# A nanobody against the dioxygenase AlkB

Our target is the alkylated DNA repair dioxygenase AlkB from Simiduia.

Target sequence: MNLKYCPEVIELVGGALGYKPDYLAPEAALRLFEHCRSFLDWEQSLVMVYGKAHPIPRLNAWYGDDNISYQYSGTRFLAHAWTPELKSLCLSLNVQLDANFNSVLANFYRSGSDAMGWHSDDEPELGSAPVIACVSVGCERVLRFRHKQRAAPSFGMPLESGSLLVMGAGLQSHWQHSLPRRATAGPRISLTFRQVFKSVDHIA

Starting nanobody, numbered sequentially rather than by an antibody scheme: EVQLVESGGGVVQPGGSLRLSCVASRILDDIDVMAWYRQTPGNQRDWLATIDTFFMIFYADSVKGRFTVSRDNAKNTVYLQMNSLRPEDTALYYCRDAEGKYWGQGTLVTVSS

Backbone model:
Amino acid sequence: MNLKYCPEVIELVGGALGYKPDYLAPEAALRLFEHCRSFLDWEQSLVMVYGKAHPIPRLNAWYGDDNISYQYSGTRFLAHAWTPELKSLCLSLNVQLDANFNSVLANFYRSGSDAMGWHSDDEPELGSAPVIACVSVGCERVLRFRHKQRAAPSFGMPLESGSLLVMGAGLQSHWQHSLPRRATAGPRISLTFRQVFKSVDHIA
Amino acid sequence: EVQLVESGGGVVQPGGSLRLSCVASRILDDIDVMAWYRQTPGNQRDWLATIDTFFMIFYADSVKGRFTVSRDNAKNTVYLQMNSLRPEDTALYYCRDAEGKYWGQGTLVTVSS
């Protein structure tokens, strides 16, 4: 894990964050935003809340290496094949962070009304201590963090367009994050890079 | 797998310049990201820069502002222009397809004080 690429490192009770606000030049951030908005296969997934299906308050899209899959509400979803732009970004992050990312979850927050509730990226397919890189493009939004056992105060991080946030090993075990609604905000896309460990399907 | 040949190394004085070349065995457009590294004796290879086919060039902080990476797809070549060289830039320099596993022989740069 190489947080030294990030000029801002925040040590936490259980984990660390790295932040690089100028990861992408402004022109590159604009091109990446337009590429993602125009070309990704955005969908509004459903989640079950008290036995009823509700659309998530955002759009998402999955990209990754061949045969990367994810279980969601009992359904297996395969990642779409990489766009060249997303592949290049993934490979660059792997070099920069000495990481093995093989997938990206894109989230499109169309306005301040779109959000993401409190969660951790702790699915079994990610392993026991995942390292996660998030590239943000579009409108700045504040990502909130809270400790699962209240061992430290909650806080917020404004995620600027073109920025890189690295969530270090151990953070997902101890912290949750959310993207709360805002009264006014323009559109934002987050690109969350992760290593998904392949499971072996045993079908007789 | 793409094979890459590094060249252009040599001996320079501090403050001097060199341009390194990396010639690919296949059409460069088939390589999503090219990366430059360097290695001093007894140490792991250090990443220096990446360049892709679209819009992203990245530099390590140690070389940002002094080194410039570029591509010439017609010649299947990636360049590393190194300016304001310092003695600590003395190393064996490598280029690599970021997705590949191949390491060439490298090209030696010596900055003599």

Every structure and binding effect we discuss is a prediction from computed interfaces, with nothing measured.

## 1. Positions 32, 59, 98 and 99

We begin by mutating the binder's Asp32 to Gly, Tyr59 to Leu, Ala98 to Ser and Glu99 to Asp. What these mutations produce is much weaker predicted binding.

In the starting design, our template, Glu99 in CDR3 forms a salt bridge with target Lys87 and rests against Leu91. The other three residues only graze the target. Aspartate keeps the charge but is one carbon shorter, so it may not reach as well. The variant has no reliable placement, though, and we cannot single out a cause. We keep the template.

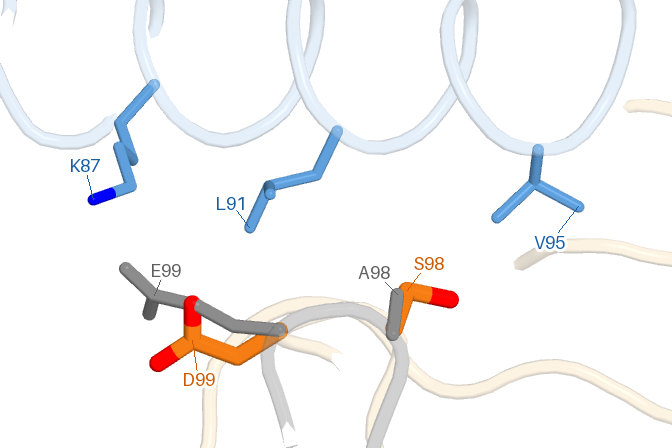
Glu99 to Asp and Ala98 to Ser beside target Lys87, Leu91 and Val95, with old side chains gray, new ones orange and target residues blue. These views use one predicted model apiece and draw its polar contacts as dashes; the discussion ignores those that don't recur across predictions.

## 2. Positions 54 and 56

With Phe54 to Met and Met56 to Phe, both in CDR2, the binder's predicted hold on the target tightens greatly.

Met54 keeps the old ring's contacts with target Pro84 and Glu85. Met56 merely brushed target Leu24, whereas Phe56 settles against the target's Leu24, Leu32 and Leu89. Binder Asp52 also gains a hydrogen bond to target Ser88. A broad ring covering a patch of leucines is the likeliest explanation, although the two mutations arrive together. This variant becomes the template.

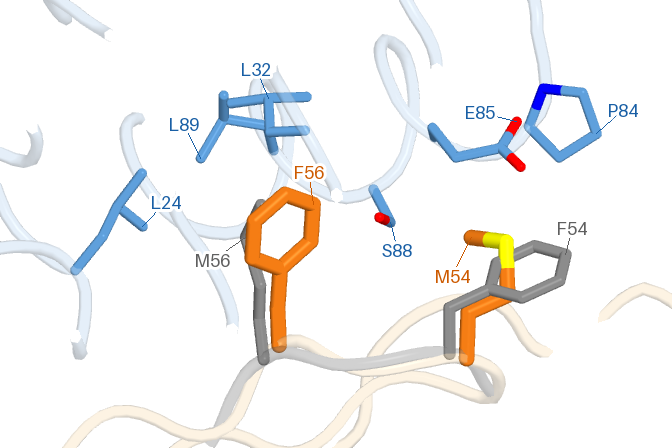
Met56 to Phe and Phe54 to Met, with target Leu24, Leu32, Pro84, Glu85 and Leu89.

## 3. Positions 50, 52, 55 and 58

Staying in CDR2, we take Thr50 to Tyr, Asp52 to Thr, Phe55 to Tyr and Phe58 to Met. The prediction is that these may render the binder far less potent than the template.

Look at what Phe58 does in the template: it lies against target Tyr23, Leu24, Leu89, Ser92 and Gln96. A flexible methionine may cover that surface poorly. Tyrosine could also crowd target Val95, where Thr50 fits, and the hydrogen bond from Asp52 is at risk. With no trustworthy pose these remain guesses, and the template stays.

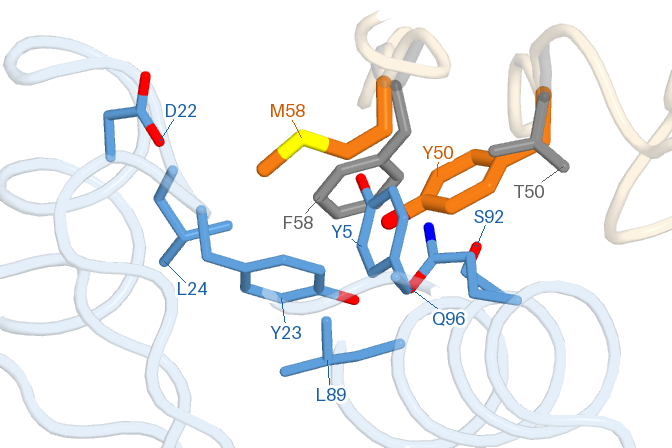
Phe58 to Met and Thr50 to Tyr, overlaid on the template's pose near target Tyr23, Leu24, Ser92 and Gln96.

## 4. Positions 52, 55 and 98

Next come Asp52 to Asn, Phe55 to Asp and Ala98 to Val. Against the target, this variant is predicted to perform far worse than the template.

The template's Phe55 touches target Ala28, Arg31 and Glu85, so aspartate would replace a ring with a negative charge near a glutamate. Asn52 alters the partner of target Ser88, and Val98 adds bulk near target Leu91 and Val95. The variant finds no convincing position, so we cannot apportion blame. We carry nothing forward.

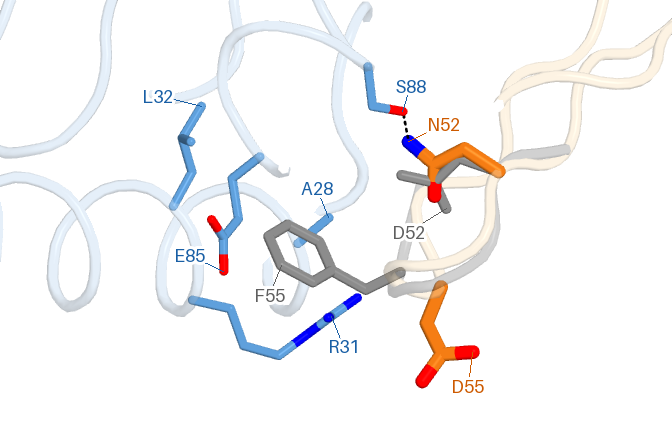
Phe55 to Asp and Asp52 to Asn, with target Ala28, Arg31, Glu85 and Ser88.

## 5. Positions 50 and 58

Now we pair Thr50 to Tyr with Phe58 to Glu, and the computed verdict is strongly detrimental.

Again the binding geometry is uncertain. Glutamate would put a charge where the ring covers target Tyr23 and Leu24, and hiding a charge from water is costly. But this variant shares Tyr50 with variant 3, so crowding at target Val95 could explain both. The template is unchanged.

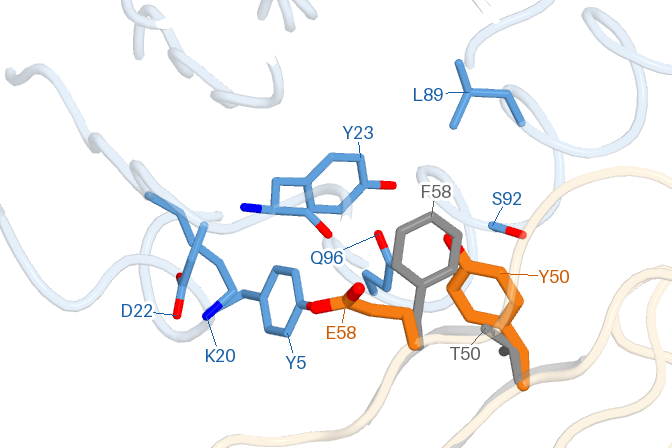
Phe58 to Glu and Thr50 to Tyr, superposed on the template's pose near target Tyr23, Leu89, Ser92 and Gln96.

## 6. Positions 32, 52, 53 and 98

Here we have Asp32 to Leu, Asp52 to Asn, Thr53 to Ile and Ala98 to Val. What this set produces is much tighter predicted binding.

In CDR1, Asp32 only skimmed target Lys87 and Leu91. The binder's new Leu32 nestles against both, plus Pro84 and Ser88. Ile53 reaches target Pro84, where threonine had no lasting contact, and Val98 turns a glancing approach to target Leu91 and Val95 into real contact. Asn52 stays against target Ser88 but loses the hydrogen bond.

The neighbors adjust too. Binder Met54 leaves target Pro84, meets target Leu32 and makes a backbone hydrogen bond to Arg31. Binder Phe55 loses that arginine, Thr50 eases away from target Val95, and Lys64 comes near the like charge of target Lys20.

The gain plausibly comes from covering a helical face with nonpolar side chains, though no mutation is isolated. Notice that Asn52 and Val98 also appeared in variant 4, so neither is harmful in every setting. This is our new template.

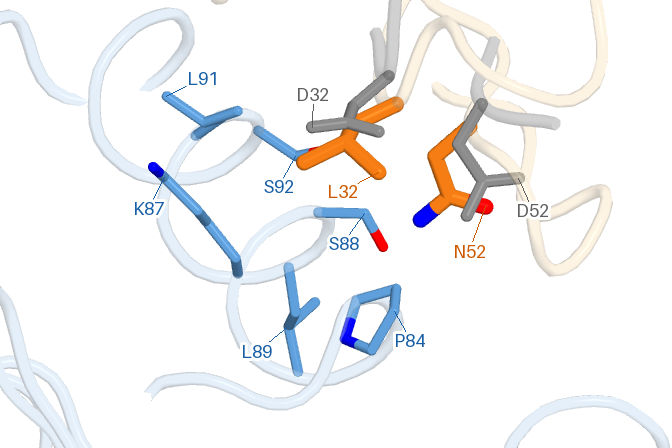
Asp32 to Leu and Asp52 to Asn, with target Pro84, Lys87, Ser88 and Leu91.

## 7. Positions 32, 52 and 58

With binder Leu32 to Tyr, Asn52 to Met and Phe58 to Gln, the modelled hold on the target loosens sharply.

Tyrosine and methionine may be too large for the spaces around target Ser88 that leucine and asparagine occupy. Glutamine gives up the aromatic face against target Tyr23 and Leu24. No dependable pose emerges to separate these ideas, and we keep the template.

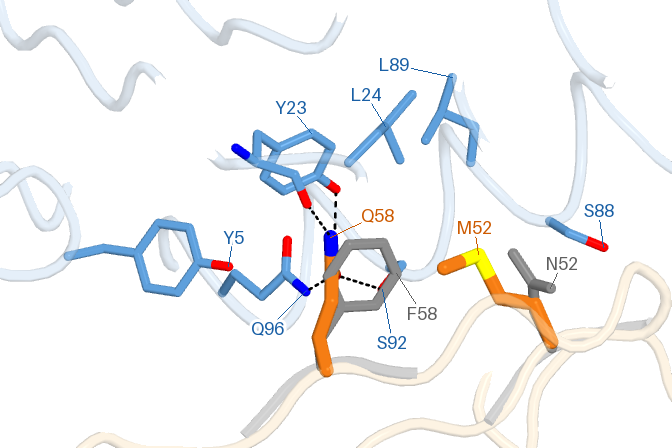
Phe58 to Gln and Asn52 to Met, with target Tyr23, Leu24, Ser88 and Ser92.

## 8. Positions 33 and 52

Val33 to Thr and Asn52 to Lys may render the binder far less potent than the template, according to the prediction.

Val33, in CDR1, sits against target Ser88 and Leu91. Threonine has nearly the same shape but trades a methyl for a hydroxyl, a poorer partner for leucine. Lysine brings length and charge to the spot where Asn52 meets that serine. Either could explain why the variant cannot be placed with confidence. The template stands.

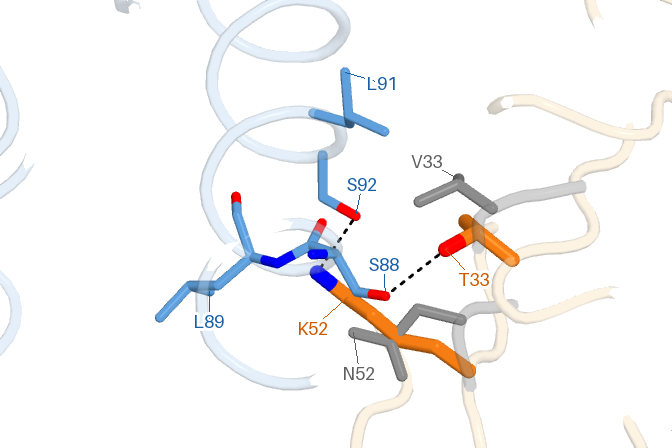
Asn52 to Lys and Val33 to Thr, with target Ser88, Leu89, Leu91 and Ser92.

## 9. Positions 32, 52, 53 and 56

We now change binder Leu32 to Met, Asn52 to Leu, Ile53 to Thr and Phe56 to Gly. This variant is expected to perform far worse against the target than the template.

Gly56 has no side chain to offer the target's Leu24, Ala28 and Leu32. Thr53 lets go of target Pro84, and Met32 keeps target Pro84 and Lys87 but loses Ser88 and Leu91. Binder Met54 and Phe58 also lose some contact. Leu52 does extend to target Leu89 and Ser92, and binder Phe55 picks up target Leu32 and Glu85, but these gains apparently cannot repay the lost nonpolar coverage. We stay with the template.

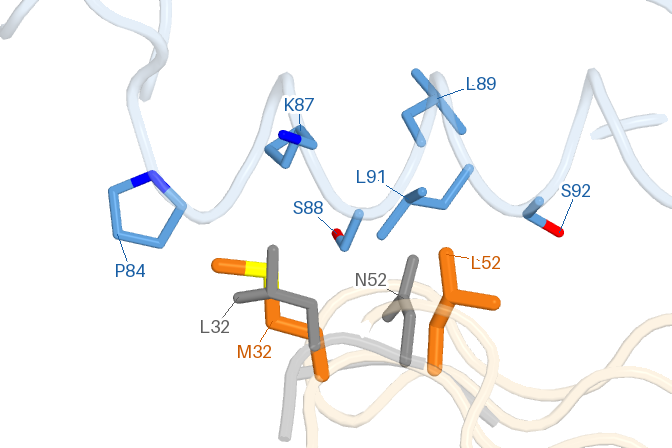
Binder Leu32 to Met and Asn52 to Leu, with target Pro84, Lys87, Ser88, Leu89 and Leu91.

## 10. Positions 32, 58, 59 and 98

Consider binder Leu32 to Lys, Phe58 to Ile, Tyr59 to Leu and Val98 to Thr. The predicted effect is severely detrimental.

Lys32 would bring a positive charge beside target Lys87, and Thr98 a hydroxyl beside target Leu91 and Val95. Ile58 is still nonpolar but lacks the flat ring, while Tyr59 was only fringing target Tyr5. The pose is unresolved, so these are suspects only, and none is carried forward.

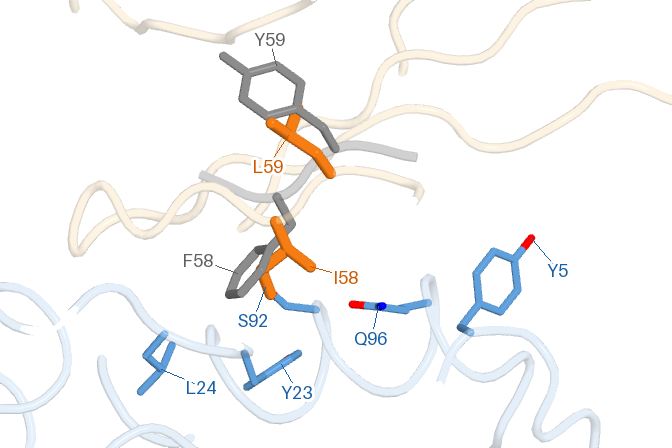
Phe58 to Ile and Tyr59 to Leu, with target Tyr5, Tyr23, Leu24 and Gln96.

## 11. Positions 53 and 56

What Ile53 to Glu and Phe56 to Met produce is much weaker computed binding.

Met56 retains target Leu24 but not the target's Ala28 or Leu32. Where isoleucine leaned on target Pro84, Glu53 makes only faint contact and brings its negative charge toward target Glu85. Binder Leu32 also slips off that proline, and Met54 off target Leu32. The result fits variant 2 in suggesting that the leucine patch prefers a ring, although Glu53 may share the blame. The template remains.

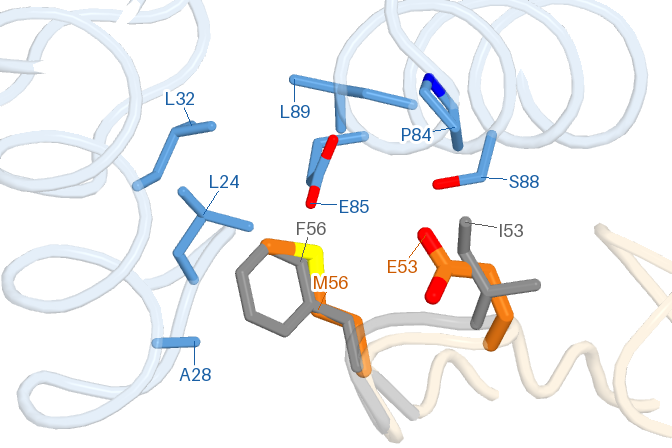
Phe56 to Met and Ile53 to Glu, with target Leu24, Ala28, Leu32, Pro84 and Glu85.

## 12. Positions 28, 57 and 101

With Leu28 to Thr in CDR1, Ile57 to Thr in CDR2 and Lys101 to Asn in CDR3, the binder's predicted hold tightens.

None of these positions touches the target steadily, before or after, so the contacts do not explain the gain. An indirect effect on loop shape is possible, but that is speculation. All three mutations go into the template.

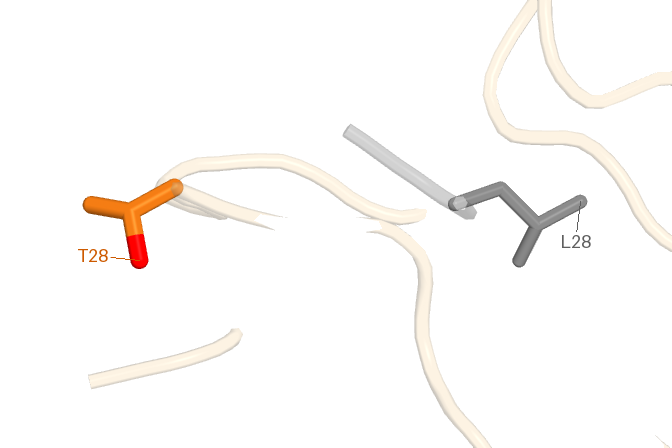
Leu28 to Thr, with the old binder overlaid on the new pose and no target residue close enough to draw.

## 13. Positions 53, 58, 59 and 99

Next are Ile53 to Ser, Phe58 to Tyr, Tyr59 to Gly and Glu99 to Ile. The modelling suggests they may leave the binder far less potent than the template.

Ile99 cannot form the salt bridge with target Lys87, and Ser53 offers little to target Pro84 and Ser88. Tyr58 needs room for a hydroxyl, while Gly59 may loosen the neighboring backbone. With no credible pose and so many changes, we cannot say whether tyrosine alone would be tolerated at 58. We keep the template.

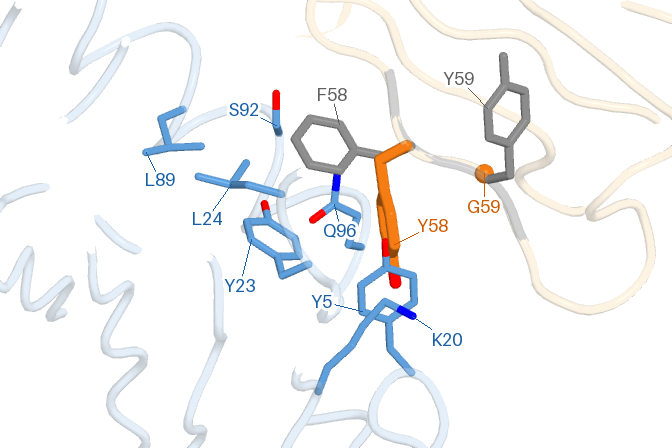
Phe58 to Tyr and Tyr59 to Gly, overlaid on the template's pose near target Tyr5, Tyr23, Leu24 and Gln96.

## 14. Positions 28 and 55

The variant with Thr28 to Ile and Phe55 to Asp is predicted to perform about on par with the template.

Neither position has a lasting target contact in either design, and the only contact lost is between binder Ile53 and target Ser88. Recall that Asp55 was part of the steep drop in variant 4, when the template's Phe55 still touched the target. The cost of a mutation may therefore depend on its background. The template stays.

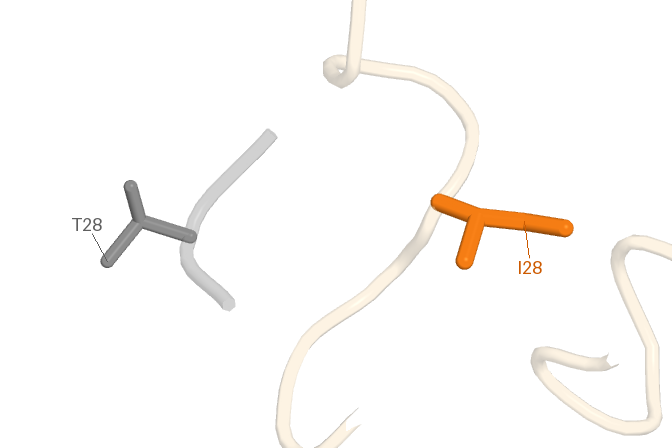
Thr28 to Ile, with the old binder superposed on the new pose and no target residue near enough to show.

## 15. Positions 50, 53 and 98

We take Thr50 to Ser, Ile53 to Arg and Val98 to Glu, and the computed verdict is detrimental.

Arg53 keeps target Pro84, gives up Ser88 and gains a salt bridge with Glu85. Glu98 still touches target Val95 but loses Leu91, and Ser50 drops threonine's light contact with target Ser92 and Val95. The new salt bridge apparently does not offset the lost contacts and a charge on a nonpolar patch. The template is retained.

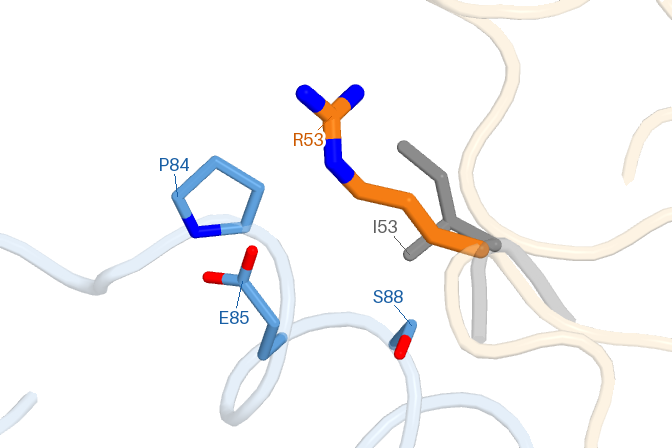
Ile53 to Arg, with target Pro84, Glu85 and Ser88.

## What this target wants

The best design overall is variant 12, which also carries the mutations of variants 2 and 6. It has a confidently modelled interface and is predicted to bind far better than the start.

Final sequence: EVQLVESGGGVVQPGGSLRLSCVASRITDDILVMAWYRQTPGNQRDWLATINIMFFTFYADSVKGRFTVSRDNAKNTVYLQMNSLRPEDTALYYCRDVEGNYWGQGTLVTVSS

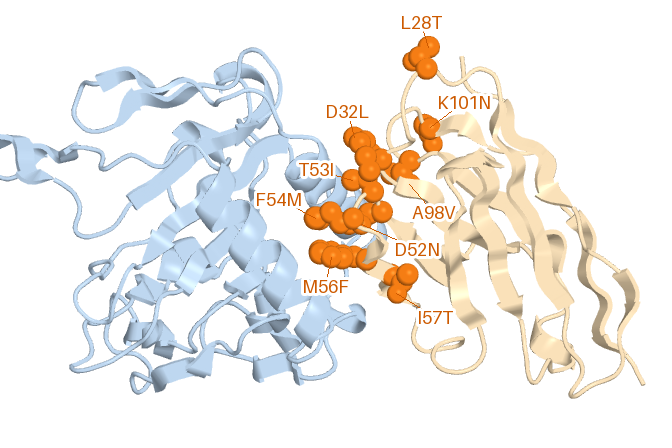
The final complex, with the target pale blue, the binder pale orange and side chains that differ from the start as orange spheres.

The predictions favor nonpolar coverage of the target's helical surface from Pro84 to Gln96 and the neighboring patch around Leu24. On the binder, that means phenylalanine at 56 against target Leu24, Ala28 and Leu32, and at 58 against target Tyr23, Leu24, Ser92 and Gln96. It also means aliphatic side chains, namely binder Leu32, Val33, Ile53 and Val98, along target Pro84, Ser88, Leu91 and Val95. Framework Trp47, never mutated here, covers target Tyr5, Val95 and Gln96.

Around that core, the favored design keeps a compact asparagine at 52 against target Ser88, Met54 with its backbone bonded to target Arg31, and Glu99 paired with target Lys87. Binder Lys64 forms a salt bridge with target Asp22, though it also lies near Lys20.

The predictions disfavor variants that shrink or replace the rings at 56 and 58, put charged or polar groups at the aliphatic positions, add bulk at 50 or 52, or give up Glu99. Because the mutations always come in groups, we should treat these as patterns to test one position at a time.